# Fitting a minibinder to a hemerythrin-like domain

The surface this binder covers is mostly helical, a stretch of leucine, methionine and aromatic side chains with charged residues along its borders. It belongs to a hemerythrin-like domain-containing protein from a Bacteroidota bacterium, and the 83-residue minibinder lays two helices against it.

Target sequence: MNTAISDPRTTFLLGAGLDVLHQESREWLETTSFWEDEMKFIDKLLHRSEPLNQDLKAHKEMMESLHHLHDDFLNQLIEDVIEQEQLLARLERKEKGLADWDYRELHGRLHRRMDIMRKDFRLFKKVLFGYVKSL

Starting binder: DDEERRRRERRRLIRLIEHVTEKLERIYPRLRRRIAAAADAADDDDDDDDAAAEIADLEFLANFPATMLKILRLILQIAENRD

All structures and outcomes here are computed, and none is measured in an assay. Each step makes one mutation in the binder and compares the result with the reference, the best design so far.

## 1. Glutamate 54 to methionine

The binder's Glu54 forms a salt bridge with the target's Arg112. Can an uncharged side chain stand in? The variant ranks far worse, and the model cannot place it reliably on the target. The lost charge pairing may be responsible, but without a trustworthy structure that remains an inference.

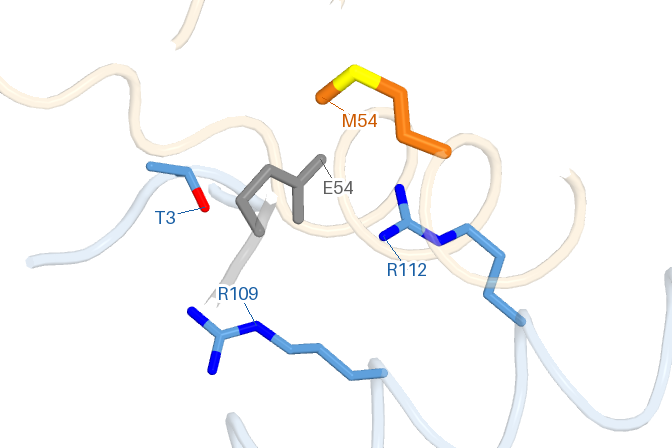
Glutamate 54 to methionine, laid onto the earlier design's pose near target Arg109 and Arg112, with the old side chain gray, the new one orange and target residues blue. In every panel, a dashed line is a polar contact in that particular model; some don't hold up in repeat predictions, and the text doesn't count them.

## 2. Isoleucine 75 to alanine

Ile75 rests against the target's Met62 and Tyr131. What happens when it shrinks to a methyl group? The rank is about the same. Alanine loses Met62 but still reaches Tyr131, which suggests that the extra bulk is dispensable.

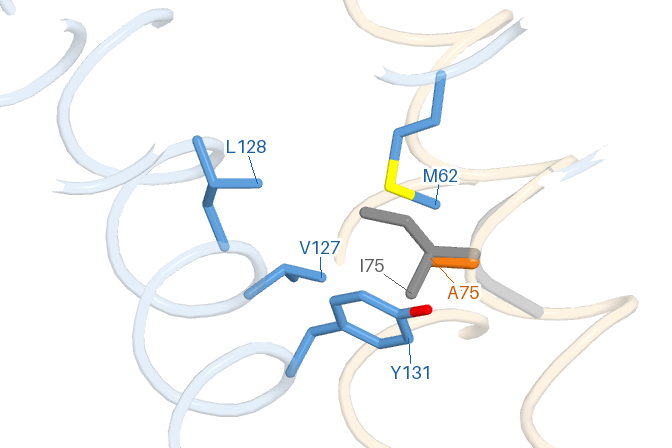
Isoleucine 75 to alanine, with target Met62 and Tyr131.

## 3. Isoleucine 71 to leucine

Ile71 nestles among the target's Ser65, Leu66, Leu69 and Phe124. Does it matter where its side chain branches? The leucine variant is predicted to bind worse. It trades target Leu69 for Met62, while the binder's Met68 loses target Phe121 and Asp57 loses its salt bridge to target Arg112. This site seems to read shape as well as hydrophobicity.

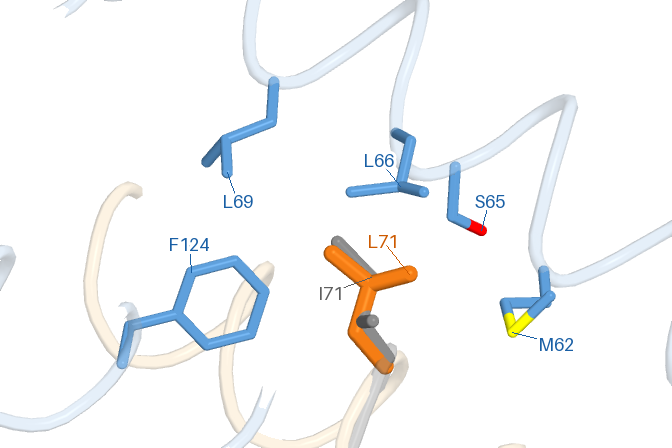
Isoleucine 71 to leucine, with target Met62, Ser65, Leu66, Leu69 and Phe124.

## 4. Arginine 82 to tryptophan

Arg82 touches the target's Leu52 and pairs with its Asp55. How does a large aromatic ring compare? The two designs rank about level. Tryptophan lies against target Tyr131, Ser134 and Leu135 instead, and that packing may offset the lost salt bridge.

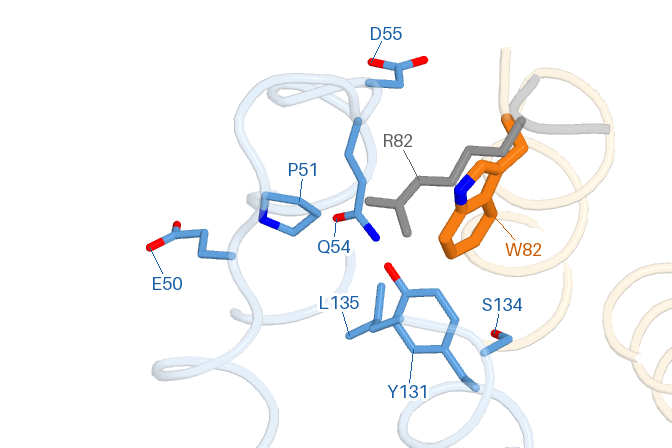
Arginine 82 to tryptophan, with target Asp55, Tyr131, Ser134 and Leu135.

## 5. Leucine 61 to phenylalanine

Leu61 leans on the target's Arg113 and Ile116. What does a ring do here? The ranking hardly moves. Phenylalanine meets the same partners, so either hydrophobic shape appears to serve.

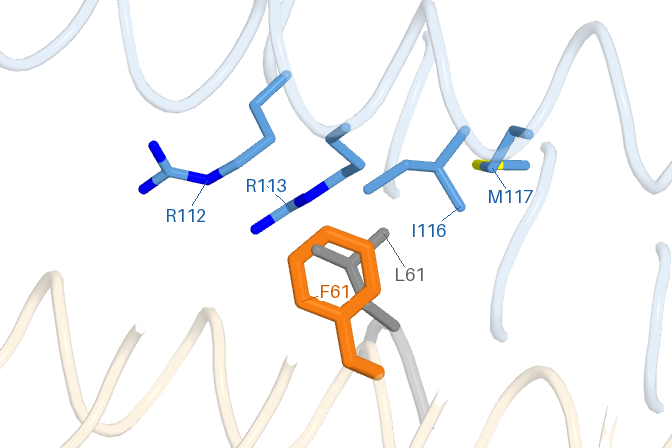
Leucine 61 to phenylalanine, with target Arg113 and Ile116.

## 6. Leucine 74 to phenylalanine

Leu74 covers the target's Ala58, Glu61 and Met62. How does the same exchange fare at this position? By the model, binding is about as likely as before. The contacts are unchanged, suggesting room for a ring but no reward for it.

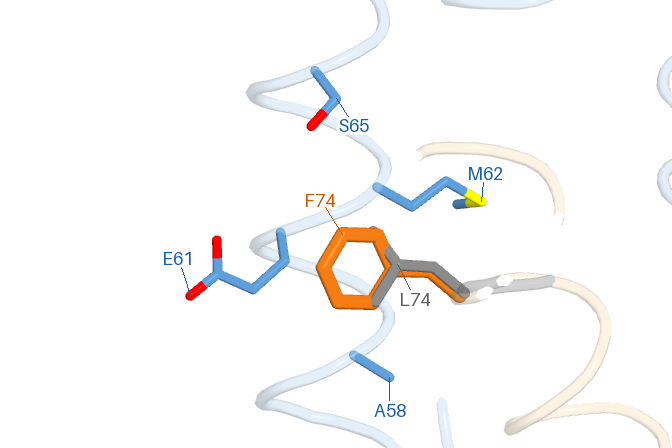
Leucine 74 to phenylalanine, with target Ala58, Glu61 and Met62.

## 7. Aspartate 50 to alanine

Asp50 only grazes the target's Arg109. Does its charge count? The variant performs much like the reference in silico. Alanine makes no lasting contact with the target, and there was apparently little to lose.

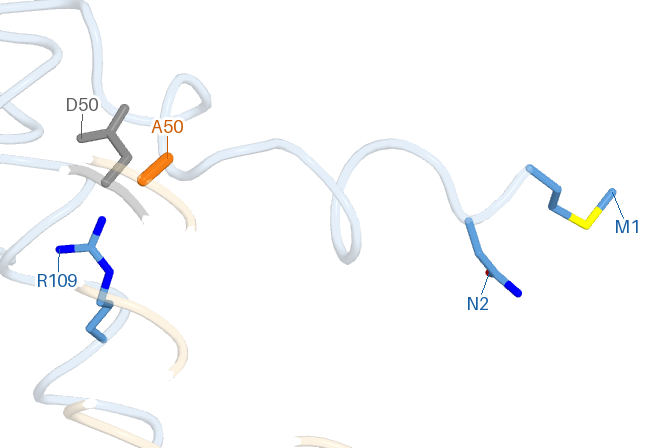
Aspartate 50 to alanine, with target Arg109.

## 8. Lysine 23 to glutamate

Lys23, in the binder's first helix, lies against the target's Leu123. What follows from reversing its charge? The rank stays roughly where it is. Glutamate scarcely reaches that leucine, so the contact is probably a minor one.

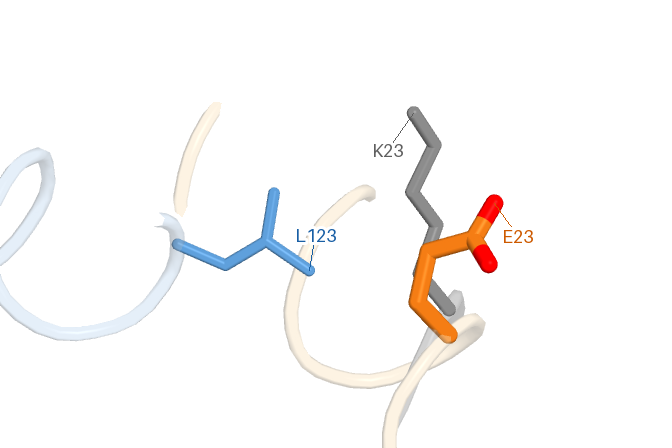
Lysine 23 to glutamate, with target Leu123.

## 9. Phenylalanine 60 to aspartate

Phe60 sits among the target's Phe73, Gln76, Arg113 and Met117. With an arginine nearby, can an acid replace the ring? The variant ranks lower. Aspartate merely brushes target Phe73 and forms no salt bridge, and the binder's Leu61 and Phe64 lose some packing too. A short, charged group likely cannot cover this largely nonpolar patch.

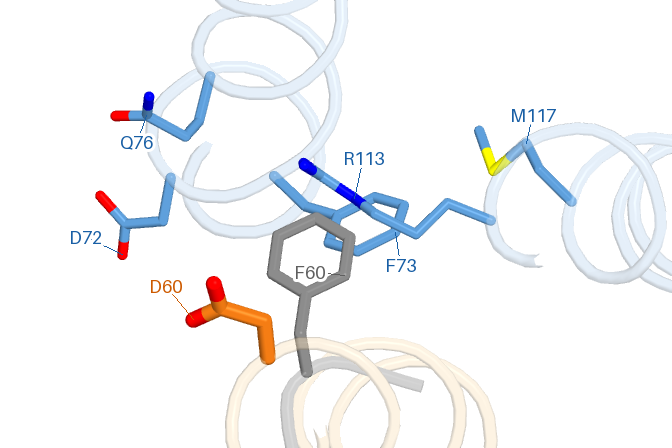
Phenylalanine 60 to aspartate, with target Phe73, Gln76, Arg113 and Met117.

## 10. Proline 65 to histidine

Pro65 makes only glancing contact with the target's Asp120. What does a polar ring change? This variant outperforms the reference in silico and takes its place, so His65 is carried forward. Histidine forms a hydrogen bond with target Asp120, and the first helix shifts its contacts from target Gly130 and Tyr131 toward Leu123 and Phe124. The new bond may help, as may removing a proline, which cannot donate a backbone hydrogen bond within a helix.

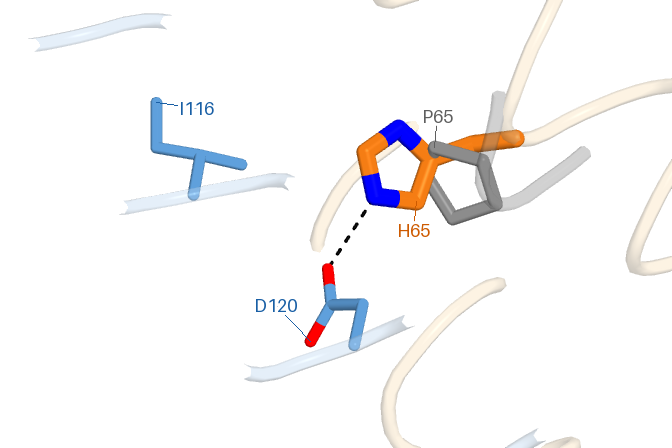
Proline 65 to histidine, with target Ile116 and Asp120.

## 11. Leucine 72 to phenylalanine

Leu72 presses against the target's Phe124 and Val127. How is a bulkier side chain received? It ranks about even with the His65 reference. The ring keeps both partners, and although the first helix rearranges its contacts, the site seems to accept the added size.

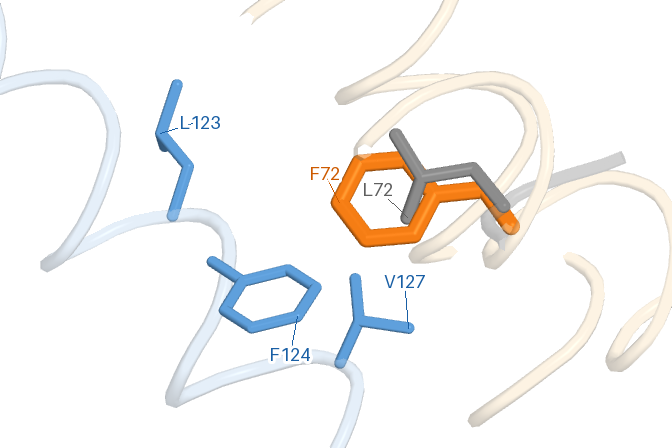
Leucine 72 to phenylalanine, with target Phe124 and Val127.

## 12. Lysine 70 to glutamine

Lys70 lies along the target's Glu61 and forms a salt bridge with it. Is the positive charge needed? Predicted binding is essentially unchanged. Glutamine makes a hydrogen bond to target Ser65 instead, perhaps an even trade.

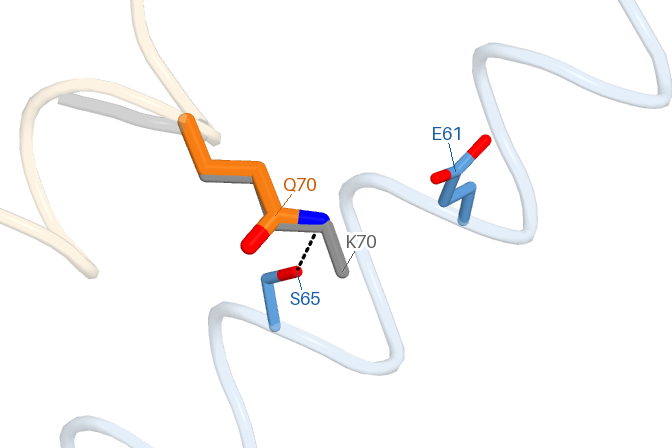
Lysine 70 to glutamine, with target Glu61 and Ser65.

## 13. Leucine 72 to proline

Leu72 is still in place against the target's Phe124 and Val127. Can proline do its job? By the model, the variant is less likely to bind. Proline touches both residues, so the partners alone do not explain the drop. Since leucine and phenylalanine both suit this position, strain on the helical backbone is a plausible cause.

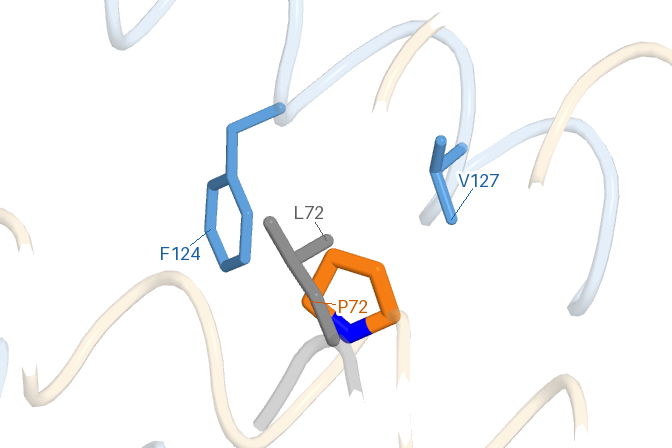
Leucine 72 to proline, with target Phe124 and Val127.

## 14. Lysine 70 to arginine

The reference retains Lys70 and its salt bridge to the target's Glu61. What about another positive side chain? Neither design clearly outranks the other. Arginine keeps the bridge and adds a hydrogen bond to target Ser65. With lysine, glutamine and arginine all ranking alike, these polar contacts seem to carry little weight.

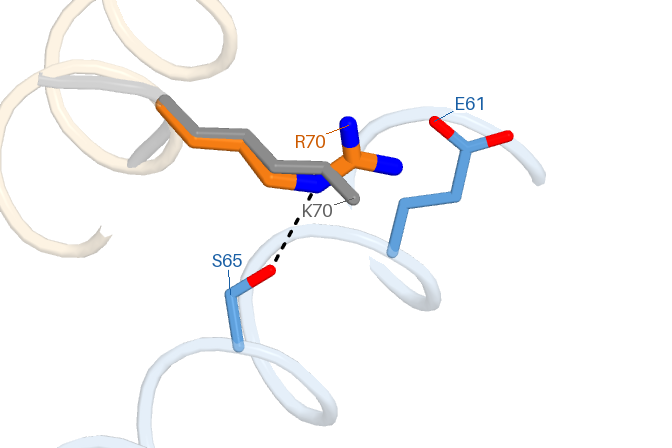
Lysine 70 to arginine, with target Glu61 and Ser65.

## 15. Alanine 53 to glutamine

Ala53 touches the target's Arg109. Does a longer reach matter? The rank holds about steady. Glutamine also meets target Leu106, but extra contact at this edge apparently adds little.

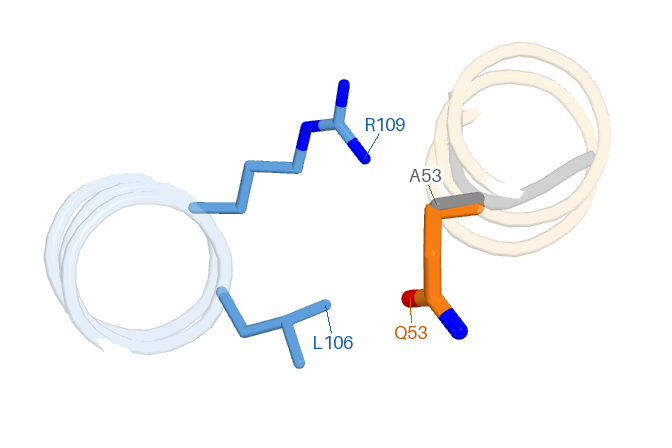
Alanine 53 to glutamine, with target Leu106 and Arg109.

## 16. Aspartate 50 to glutamate

In the current reference, Asp50 sits close to the target's Glu105, another negative charge. What does lengthening it do? The variant ranks much the same. Glutamate gains a salt bridge with target Arg109 yet remains near Glu105, so attraction and repulsion may balance.

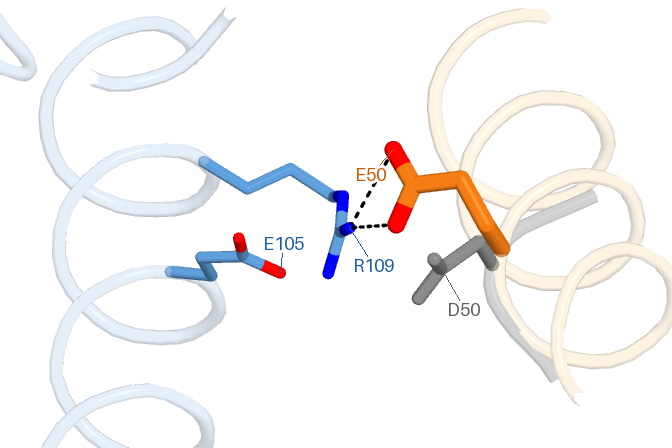
Aspartate 50 to glutamate, with target Glu105 and Arg109.

## 17. Aspartate 50 to alanine, alongside His65

This mutation now meets a reference in which Asp50 neighbors the target's Glu105. Does removing the charge matter in this setting? Predicted binding stays about level. Alanine skims target Arg109, while the binder's Lys70 loses its hold on target Glu61. Relieving the repulsion does not appear sufficient.

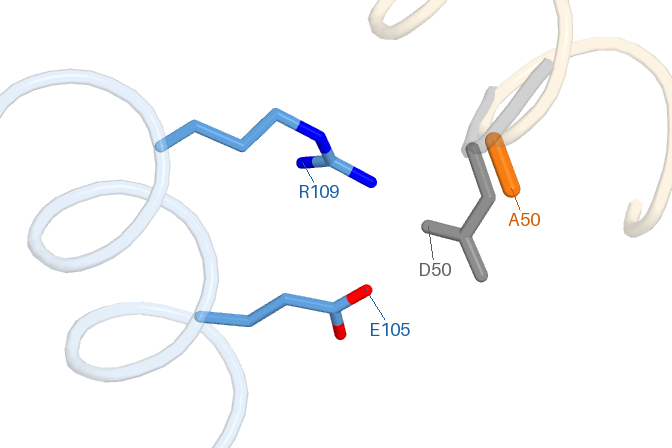
Aspartate 50 to alanine, with target Glu105 and Arg109.

## 18. Aspartate 50 to serine

Asp50 remains beside the target's Glu105. How does a small, neutral, polar residue fare? The variant ranks higher and becomes the reference, keeping Ser50 together with His65. Serine makes only faint contact with target Glu105, and the first helix regains target Lys126, Gly130 and Tyr131.

Charge removal alone cannot explain this, because alanine removes the charge too. The same first-helix shift also accompanies the lower-ranked Pro72 variant. The hydroxyl may suit these polar surroundings, but the contacts leave the cause open.

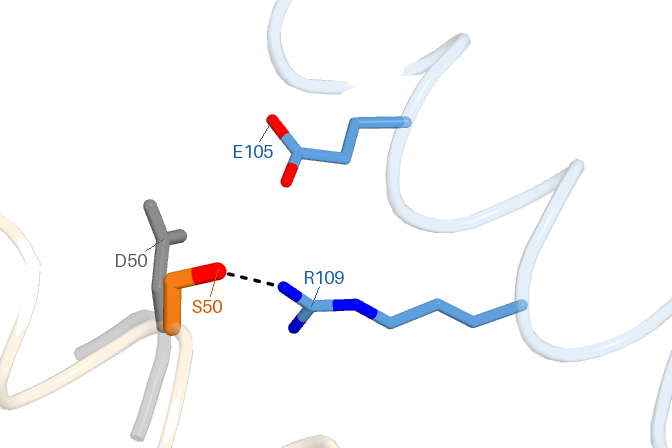
Aspartate 50 to serine, with target Glu105 and Arg109.

## 19. Alanine 53 to threonine

Ala53 still rests on the target's Arg109. What comes of a small, branched, polar replacement? It ranks about the same as the reference. Threonine keeps that contact, and, as with glutamine, the position seems tolerant.

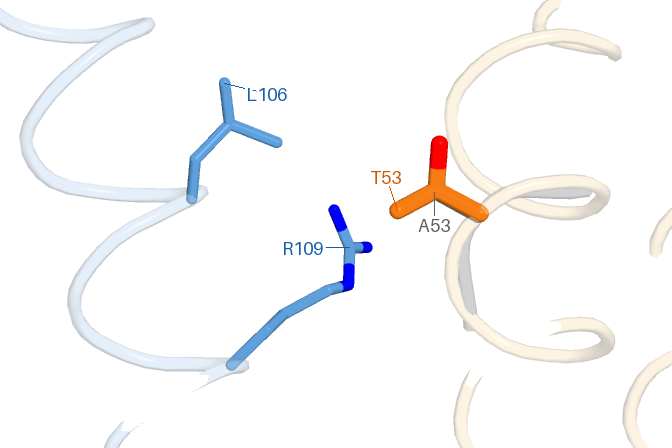
Alanine 53 to threonine, with target Leu106 and Arg109.

## What this target wants from a binder

The best design overall carries two mutations, proline 65 to histidine and aspartate 50 to serine. It ranks better than the start, and its interface is predicted with confidence.

Final binder: DDEERRRRERRRLIRLIEHVTEKLERIYPRLRRRIAAAADAADDDDDDDSAAAEIADLEFLANFHATMLKILRLILQIAENRD

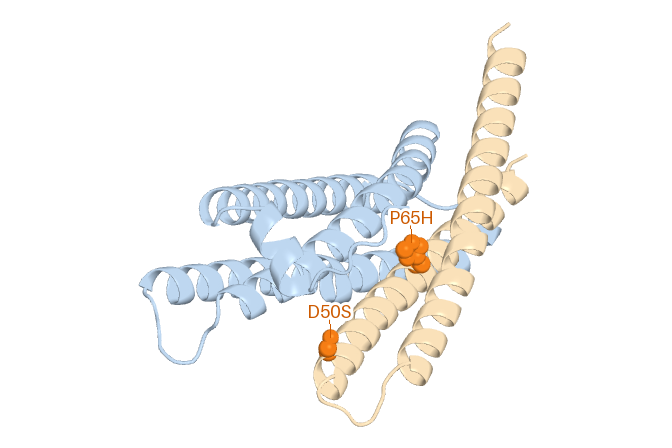
The final complex, with the target pale blue, the binder pale orange and the side chains that differ from the start as orange spheres.

The predictions favor a hydrophobic face on the binder's second helix. Phe60, Phe64, Met68, Ile71 and Leu72 cover the target's Leu69, Phe73, Met117, Phe121 and Phe124, though Phe64 and Met68 are untested by mutation. Position 60 does better with a large nonpolar ring than with an acid, and position 71 prefers isoleucine to leucine. Positions 61, 72 and 74 accept leucine or phenylalanine. The first helix adds nonpolar contacts around target Leu123 and Val127.

Among polar residues, the model favors histidine at binder position 65, facing target Asp120, and serine at 50. Glu54 is worth keeping, even though its starting salt bridge is not evident in the final complex. Binder positions 23, 53, 70, 75 and 82 tolerate the replacements tried.

The predictions argue against methionine at 54, aspartate at 60, leucine at 71 and proline at 72, and against assuming that an added contact makes a better design.